The target is a putative pterin-4-alpha-carbinolamine dehydratase from an unclassified Streptomyces, and the sequence used here may be just one domain of it.

Target sequence: MPSDPLSQKEIEDRLRELPGWAFGDDRIERTYRVGTHRDAGALVAHICAVQDELNHHSELTLGYNTVRLSVNSHDAGDVVTEQDFGLAERVEALAPAHGAS

The starting design is a 92-residue minibinder: MSEEEVSEEKKEDILAIIIVVLAIMDGRGGKSERARELIQRVMDYAVKIRSGEFRESELEELYNALKELFEESGLREKFEDLLRKMRAIIER

A model of the two together, with the target as the first chain:
């Protein structure tokens, strides 16, 4: 089911509960830093599995010891929706297991 | 029994196993509430291992959480060899 676009105010309110995430260019994004390149790869693998389960995917960038997510909802016209925050919350929940900050 | 720290080599081996398990299990659809709870418990153990708060006395609890997670998910037989490897690491 398609999600409705969130207003700027709604996005800002949700971001207060997600330190480290930011809004810009109709996307929310975060960069996680990990201890090793192998840890970055493992974090990406776990995020990919969750994204497939949610059927909601971000642009993922694997760096040497970083993982960056950038996401919005194509089905809603390339704007931020509750689905984007749902993904962000799942990634926030899994990130500590990988030593990601 | 012992409040000793788990050796660094044992921690690395255990962490490698549970990180793979988490990627597989956390990404499955249709998880029961119990499976979600057990996945979170395994995630919490990963945090403890990385932070140095994981104790020898918690090894059996982690093993049992993994075993129950696989049973709850109908995957006990498929992960039998992984559980055997985990047991061998614990008992080294």
């Amino acid at each position: 089911m398609p999600s409705d676009p969130l207003s700027q105010k709604e996005i800002e309110d949700r971001l207060r509960e997600l330190p480290g995430w930011a809004f810009g260019d109709d996307r929310i994004e975060r960069t996680y830093r990990v201890g090793t390149h192998r840890d970055a790869g493992a974090l990406v693998a776990h995020i990919c599995a969750v994204q497939d389960e949610l059927n909601h995917h971000s642009e993922l960038t694997l760096g040497y010891n970083t993982v960056r997510l950038s996401v919005n909802s194509h089905d809603a016209g390339d704007v931020v929706t509750e689905q984007d925050f749902g993904l962000a919350e799942r990634v926030e929940a899994l990130a500590p297991a990988h030593g990601a900050s | 029994m012992s409040e000793e720290e788990v050796s660094e080599e044992k921690k690395e081996d255990i962490l490698a196993i549970i990180i793979v398990v988490l990627a597989i299990m956390d990404g499955r659809g249709g998880k029961s509430e119990r499976a979600r709870e057990l996945i979170q418990r395994v995630m919490d153990y990963a945090v403890k291992i990385r932070s140095g708060e994981f104790r020898e006395s918690e090894l059996e609890e982690l093993y049992n959480a993994l075993k129950e997670l696989f049973e709850e998910s109908g995957l006990r037989e498929k992960f039998e060899d992984l559980l055997r490897k985990m047991r061998a690491i614990i008992e080294r």

The site on the target is mostly helical. One stretch supplies D39, A42, A45, H46, A49, V50, D52 and E53, and another supplies R90, A93, L94, P96, A97 and H98, followed by G99 in a loop. The binder meets it with its first two helices and the loop between them.

All structures and binding changes described here are a computer model's predictions, not experimental observations. Each trial makes one or two swaps in the working design, the best so far, and is compared with it.

Trial 1 combines V42I in the binder's second helix with E72S in its third. Neither original residue has a lasting contact with the target. The pair comes out ahead in the prediction, and both swaps enter the working design. The new residues also stay off the target, although binder I19 gains contact with target A97. A small adjustment within the binder may be responsible, but neither swap can be credited alone.

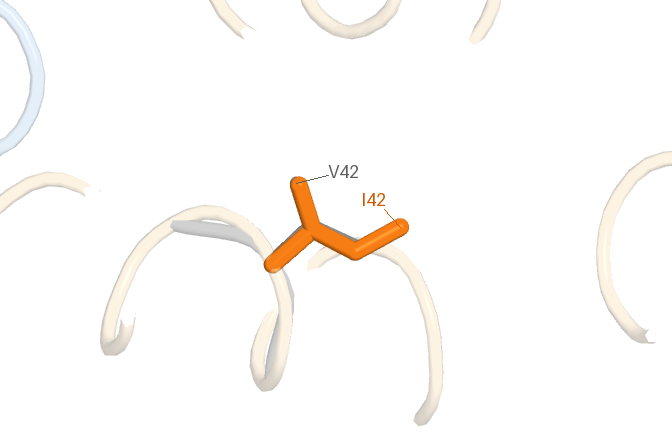
V42I, with no target residue near enough to draw; in the close-ups, the old side chain is gray, the new one orange and target residues blue. The close-ups each come from a single predicted structure, whose polar contacts are dashed; a bond that most other predictions lack is treated as absent in the text.

Trial 2 pairs L22M with K31E. Binder L22, in the first helix, only grazes target H46 and A97. Binder K31, in the loop, forms a salt bridge with target E53 while lying near the similarly charged target R90. The variant ranks far lower, and the model cannot place it on the target with confidence. Turning lysine into glutamate could replace attraction to E53 with repulsion, though the methionine may contribute too.

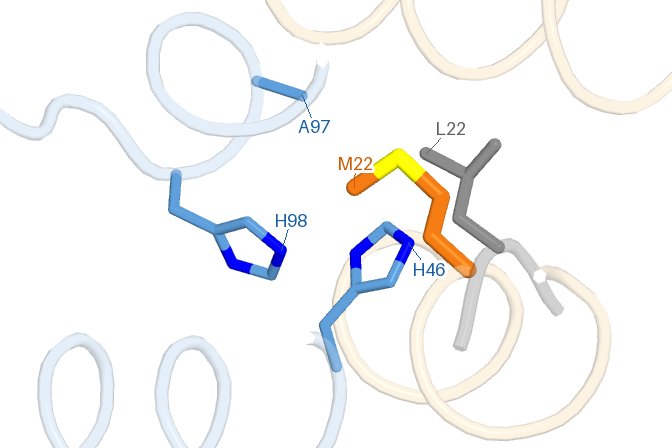
L22M beside target H46, A97 and H98.

Trial 3 tries L22E and K31Q, again replacing the leucine that brushes target H46 and A97 and the lysine that pairs with target E53. This version is predicted to bind much worse, and no reliable bound arrangement emerges. Glutamine cannot form a salt bridge, and glutamate brings a charge to a spot that held a hydrocarbon side chain. Either could be costly.

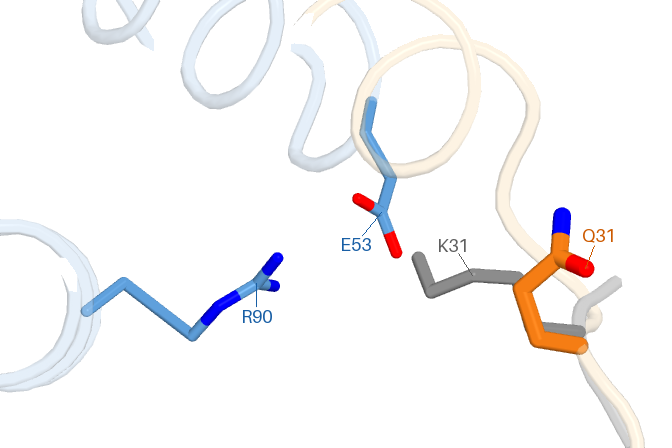
K31Q with target E53 and R90.

Trial 4 makes the single swap A23I in the first helix, where the binder's alanine rests against target H46. The result is a better predicted binder and becomes the working design. Isoleucine keeps the H46 contact and also reaches target A45. The likely lesson is that alanine leaves some room unused, which a larger nonpolar side chain can fill.

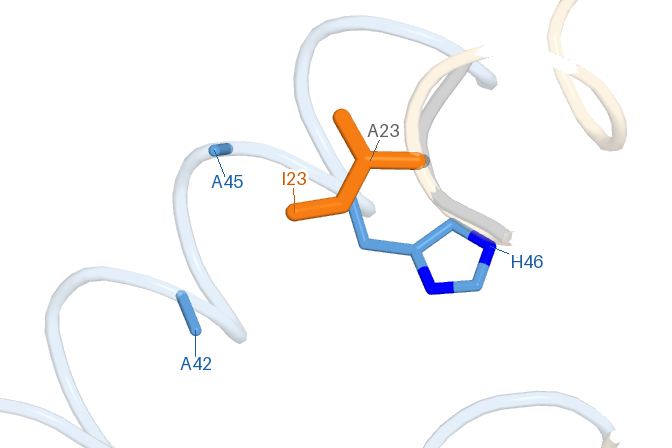
A23I with target A42, A45 and H46.

Trial 5 tests K31F. In the current working design's model, the binder's lysine lies near target R90, and its salt bridge with E53 is not evident. The swap is predicted to diminish binding sharply. Phenylalanine finds no stable partner on the target. Removing a positive charge beside an arginine might seem helpful, so the contacts do not explain the drop. Lysine may still offer some attraction to E53, or simply suit a loop in charged surroundings better.

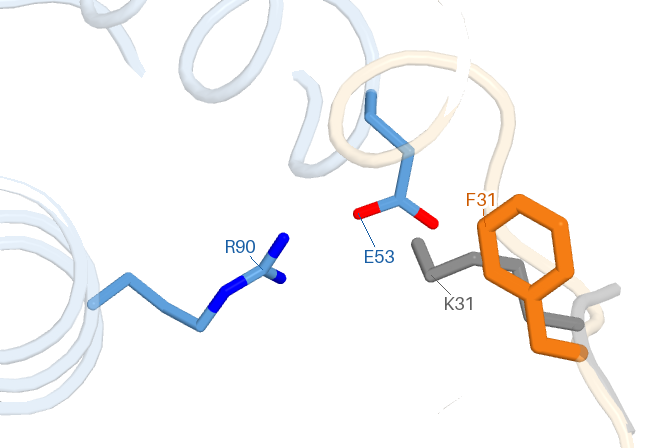
K31F with target E53 and R90.

Trial 6 joins L22Y to R50T. Binder L22 has only its light touch on target H46 and A97. Binder R50, in the second helix, forms a salt bridge with target D39, hydrogen bonds to the backbone of A97, and lies against A97, H98 and G99. The variant comes out far behind in the prediction, with no trustworthy placement on the target. Threonine has neither arginine's reach nor its charge, and tyrosine may crowd position 22, but their effects cannot be separated here.

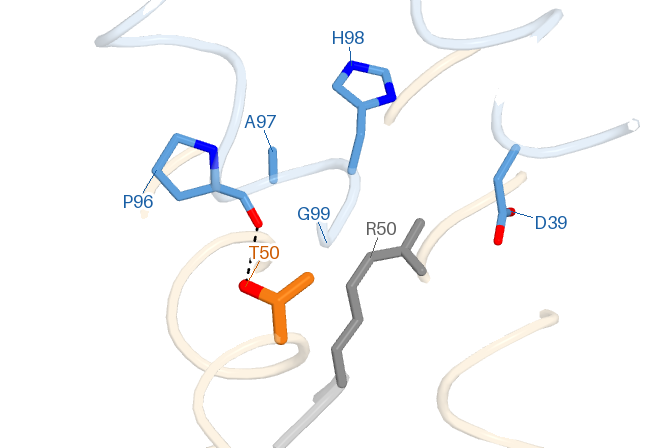
R50T with target D39, P96, A97, H98 and G99.

Trial 7 introduces M43F in the second helix, where the binder's methionine nestles against target L94 and A97. This design ranks much lower. Phenylalanine keeps those neighbors and adds target A93 and P96, yet binder D26 loses its salt bridge and backbone hydrogen bond to target R90, and binder K31 is no longer near R90. The rigid ring probably shifts the binder in a way that flexible methionine does not. Touching more of the target at one position can cost important interactions at another.

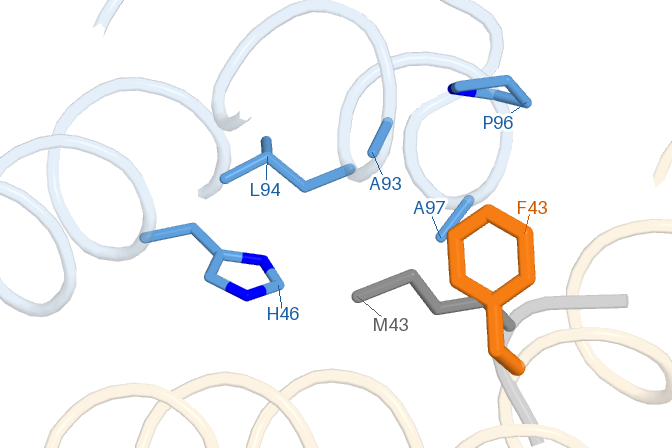
M43F among target H46, A93, L94, P96 and A97.

Trial 8 makes the swap A46R, also in the second helix. The binder's alanine sits against target A97. The variant is a far poorer predicted binder, and the model settles on no dependable complex. Two alanines in contact suggest that the helices approach closely, probably leaving too little space for a long, charged side chain.

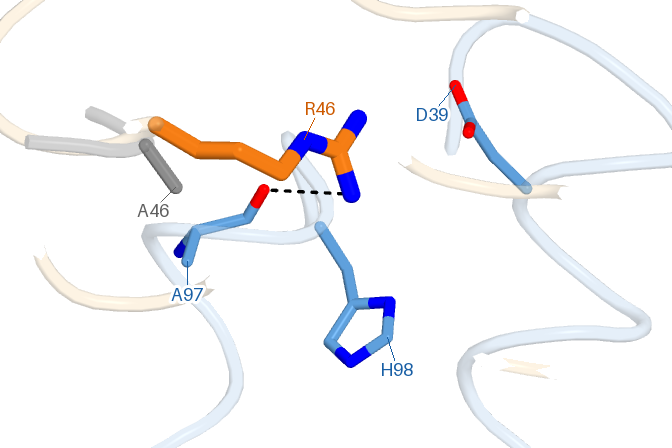
A46R with target D39, A97 and H98.

Trial 9 tests D26N in the first helix. The binder's aspartate lies against target H46 and hydrogen bonds to it, and it engages target R90 through both a salt bridge and a backbone hydrogen bond. The swap is predicted to diminish binding greatly, leaving the binder's position uncertain. Asparagine is almost the same size as aspartate but is neutral and has a hydrogen bond donor in place of an acceptor. This points to the charged carboxylate itself as what the H46 and R90 region needs.

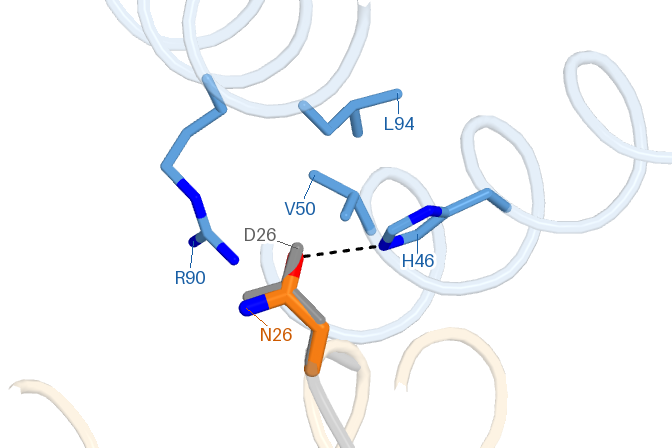
D26N with target H46, V50, R90 and L94.

Trial 10 combines M43T and R50T. It replaces the binder methionine that covers target L94 and A97 and the arginine that spans target D39 and A97 through G99. Together they rank far lower. Binder T43 merely skims target A93, while T50 hydrogen bonds to the backbone of target P96 and touches G99, without the D39 salt bridge. Binder D26 also loses its bonds to target R90, and K31 leaves that residue's vicinity. The threonines seem too short to preserve the fit, though each one's share is unknown.

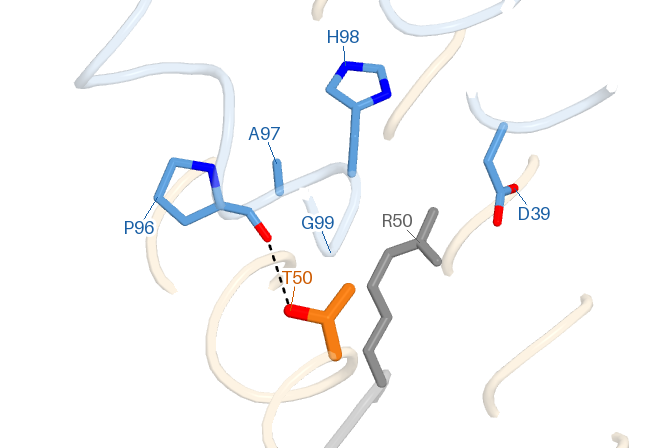
R50T, from the pairing with M43T, alongside target D39, P96, A97, H98 and G99.

Trial 11 brings together I23T and A46R. Binder I23 contacts target A45 and H46, and binder A46 contacts target A97. The design is predicted to bind far worse and cannot be positioned reliably. A46R does as much alone, so this says little about I23T, although a smaller, more polar threonine might be expected to give up some of isoleucine's packing.

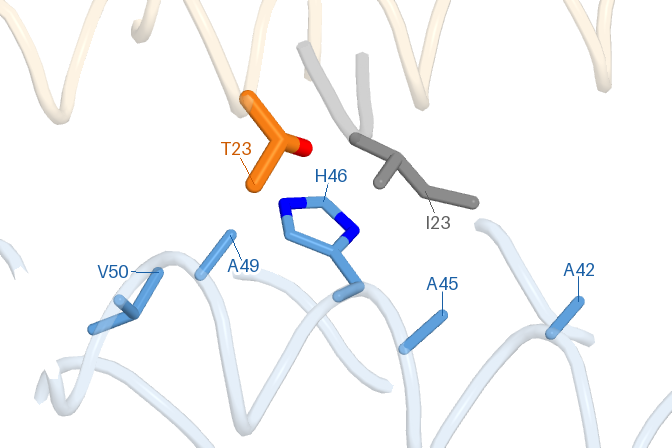
I23T, with the variant overlaid on the earlier design's pose, near target A42, A45, H46, A49 and V50.

Trial 12 tries V20T in the first helix, at a binder valine with no persistent target contact. It comes out behind in the prediction. Threonine does not engage the target either, but binder D26 gains contact with target V50 while binder M43 loses target A97. Since the two side chains have similar shapes, the added hydroxyl may disturb the binder's own packing and so alter the interface indirectly.

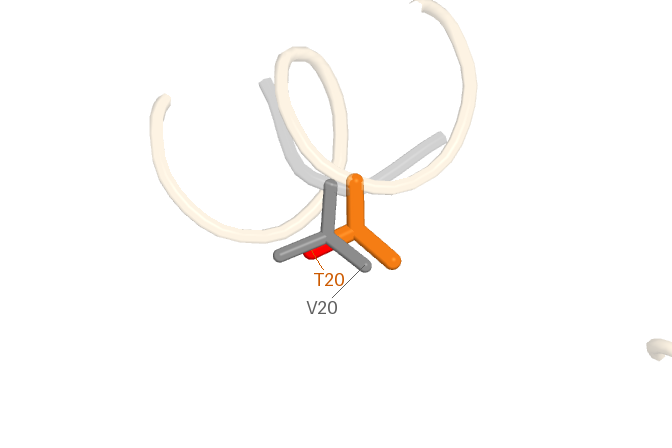
V20T, with no target residue close enough to be shown.

Trial 13 makes L22F by itself, at the binder leucine that lightly touches target H46 and A97. The outcome is a much poorer predicted binder. Phenylalanine presses more fully against both residues, but binder I19 loses its contacts with target A97 and H98. The ring may prop the surfaces apart. With the paired swaps to methionine, glutamate and tyrosine also ranking far lower, leucine looks well matched to this space, though only phenylalanine is tested alone.

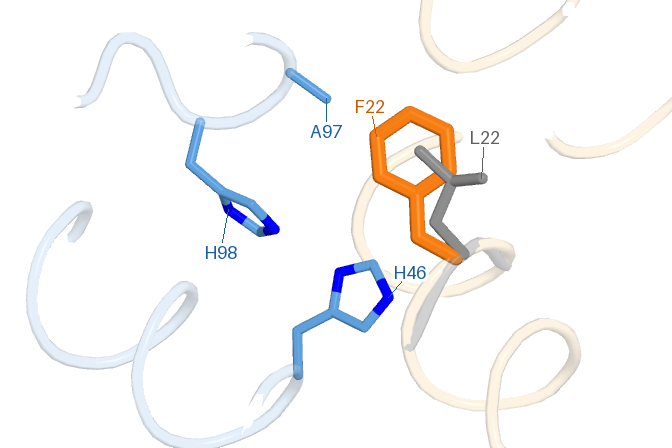
L22F beside target H46, A97 and H98.

Trial 14 pairs R28Y with M43F. Binder R28, in the loop, has marginal contact with target E53, and binder M43 rests on target L94 and A97. The combination falls far behind in the prediction. Tyrosine stays at the fringe of E53, and phenylalanine again spreads onto target A93 and P96. Binder D26 gains target V50 but loses its backbone hydrogen bond to R90, and binder K31 moves away from R90. The resemblance to trial 7 suggests that M43F is enough to account for the drop.

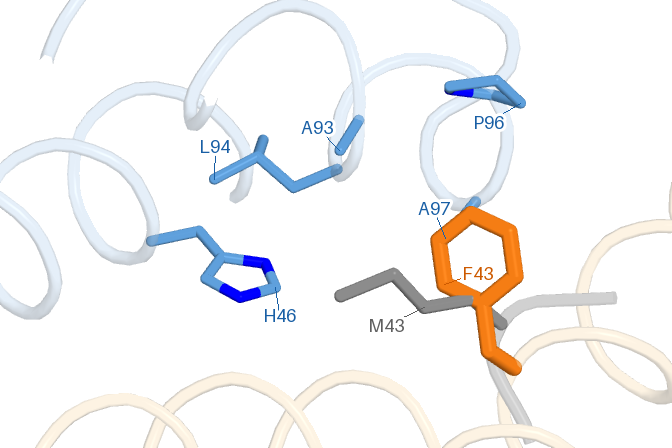
M43F, from the pairing with R28Y, among target H46, A93, L94, P96 and A97.

Trial 15 tests R28K, at the same binder arginine on the edge of target E53. The variant ranks about level, and the working design stays as it is. Lysine makes equally faint contact with E53. Exchanging one long, positive side chain for another apparently matters little at this peripheral position.

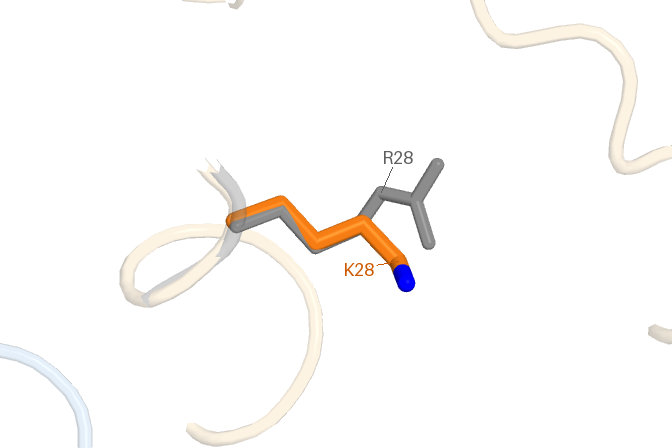
R28K, with no target residue within drawing range.

Trial 16 combines G29K and G52N, both at binder loop positions. G29 just brushes target E53, and G52 has no consistent target contact. The pair is predicted to boost binding, and both swaps are kept. Binder K29 now lies against target E53, N52 remains off the target, and binder R36 comes near the like-charged target R90. Lysine's length and positive charge plausibly suit this acidic edge, but it forms no clear salt bridge, and G52N may share the credit.

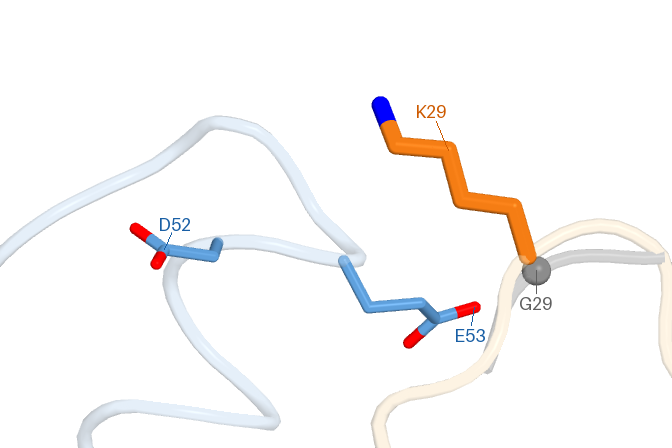
G29K with target D52 and E53.

The best design overall is the one from trial 16, carrying A23I, G29K, V42I, G52N and E72S. It is predicted to bind far better than the start, and its interface is modelled with confidence, including the salt bridge between binder K31 and target E53.

Final sequence: MSEEEVSEEKKEDILAIIIVVLIIMDGRKGKSERARELIQRIMDYAVKIRSNEFRESELEELYNALKELFESSGLREKFEDLLRKMRAIIER

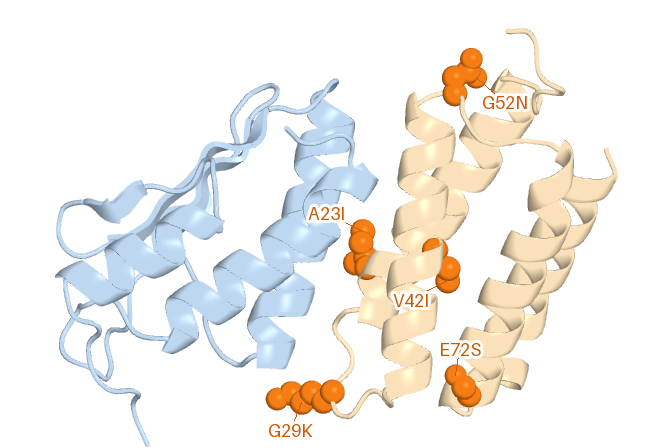
The whole final complex, with the target pale blue, the binder pale orange and the side chains that differ from the start as orange spheres.

For this target, the predictions favor a snug nonpolar patch flanked by charged residues. Binder D26 supplies the carboxylate for target H46 and R90, and even asparagine is a poor substitute. A long, positive R50 reaches target D39 and the backbone of A97, although it is only ever replaced alongside other swaps. In the loop, the predictions favor keeping K31 and adding K29 toward target E53, the latter supported only as part of a pair. Position 28 accepts arginine or lysine.

Within the nonpolar patch, the favored side chains are isoleucine at binder position 23 against target A45 and H46, leucine at 22, flexible methionine at 43 over target L94 and A97, and small alanine at 46 facing A97. Binder I19 and V47, never swapped, complete the patch at target P96 through H98. The changes to avoid are aromatic rings at binder positions 22, 31 and 43, arginine at 46, threonine in place of V20, and loss of the charge at 26. Extra contact is favored here when it leaves the surrounding interactions intact.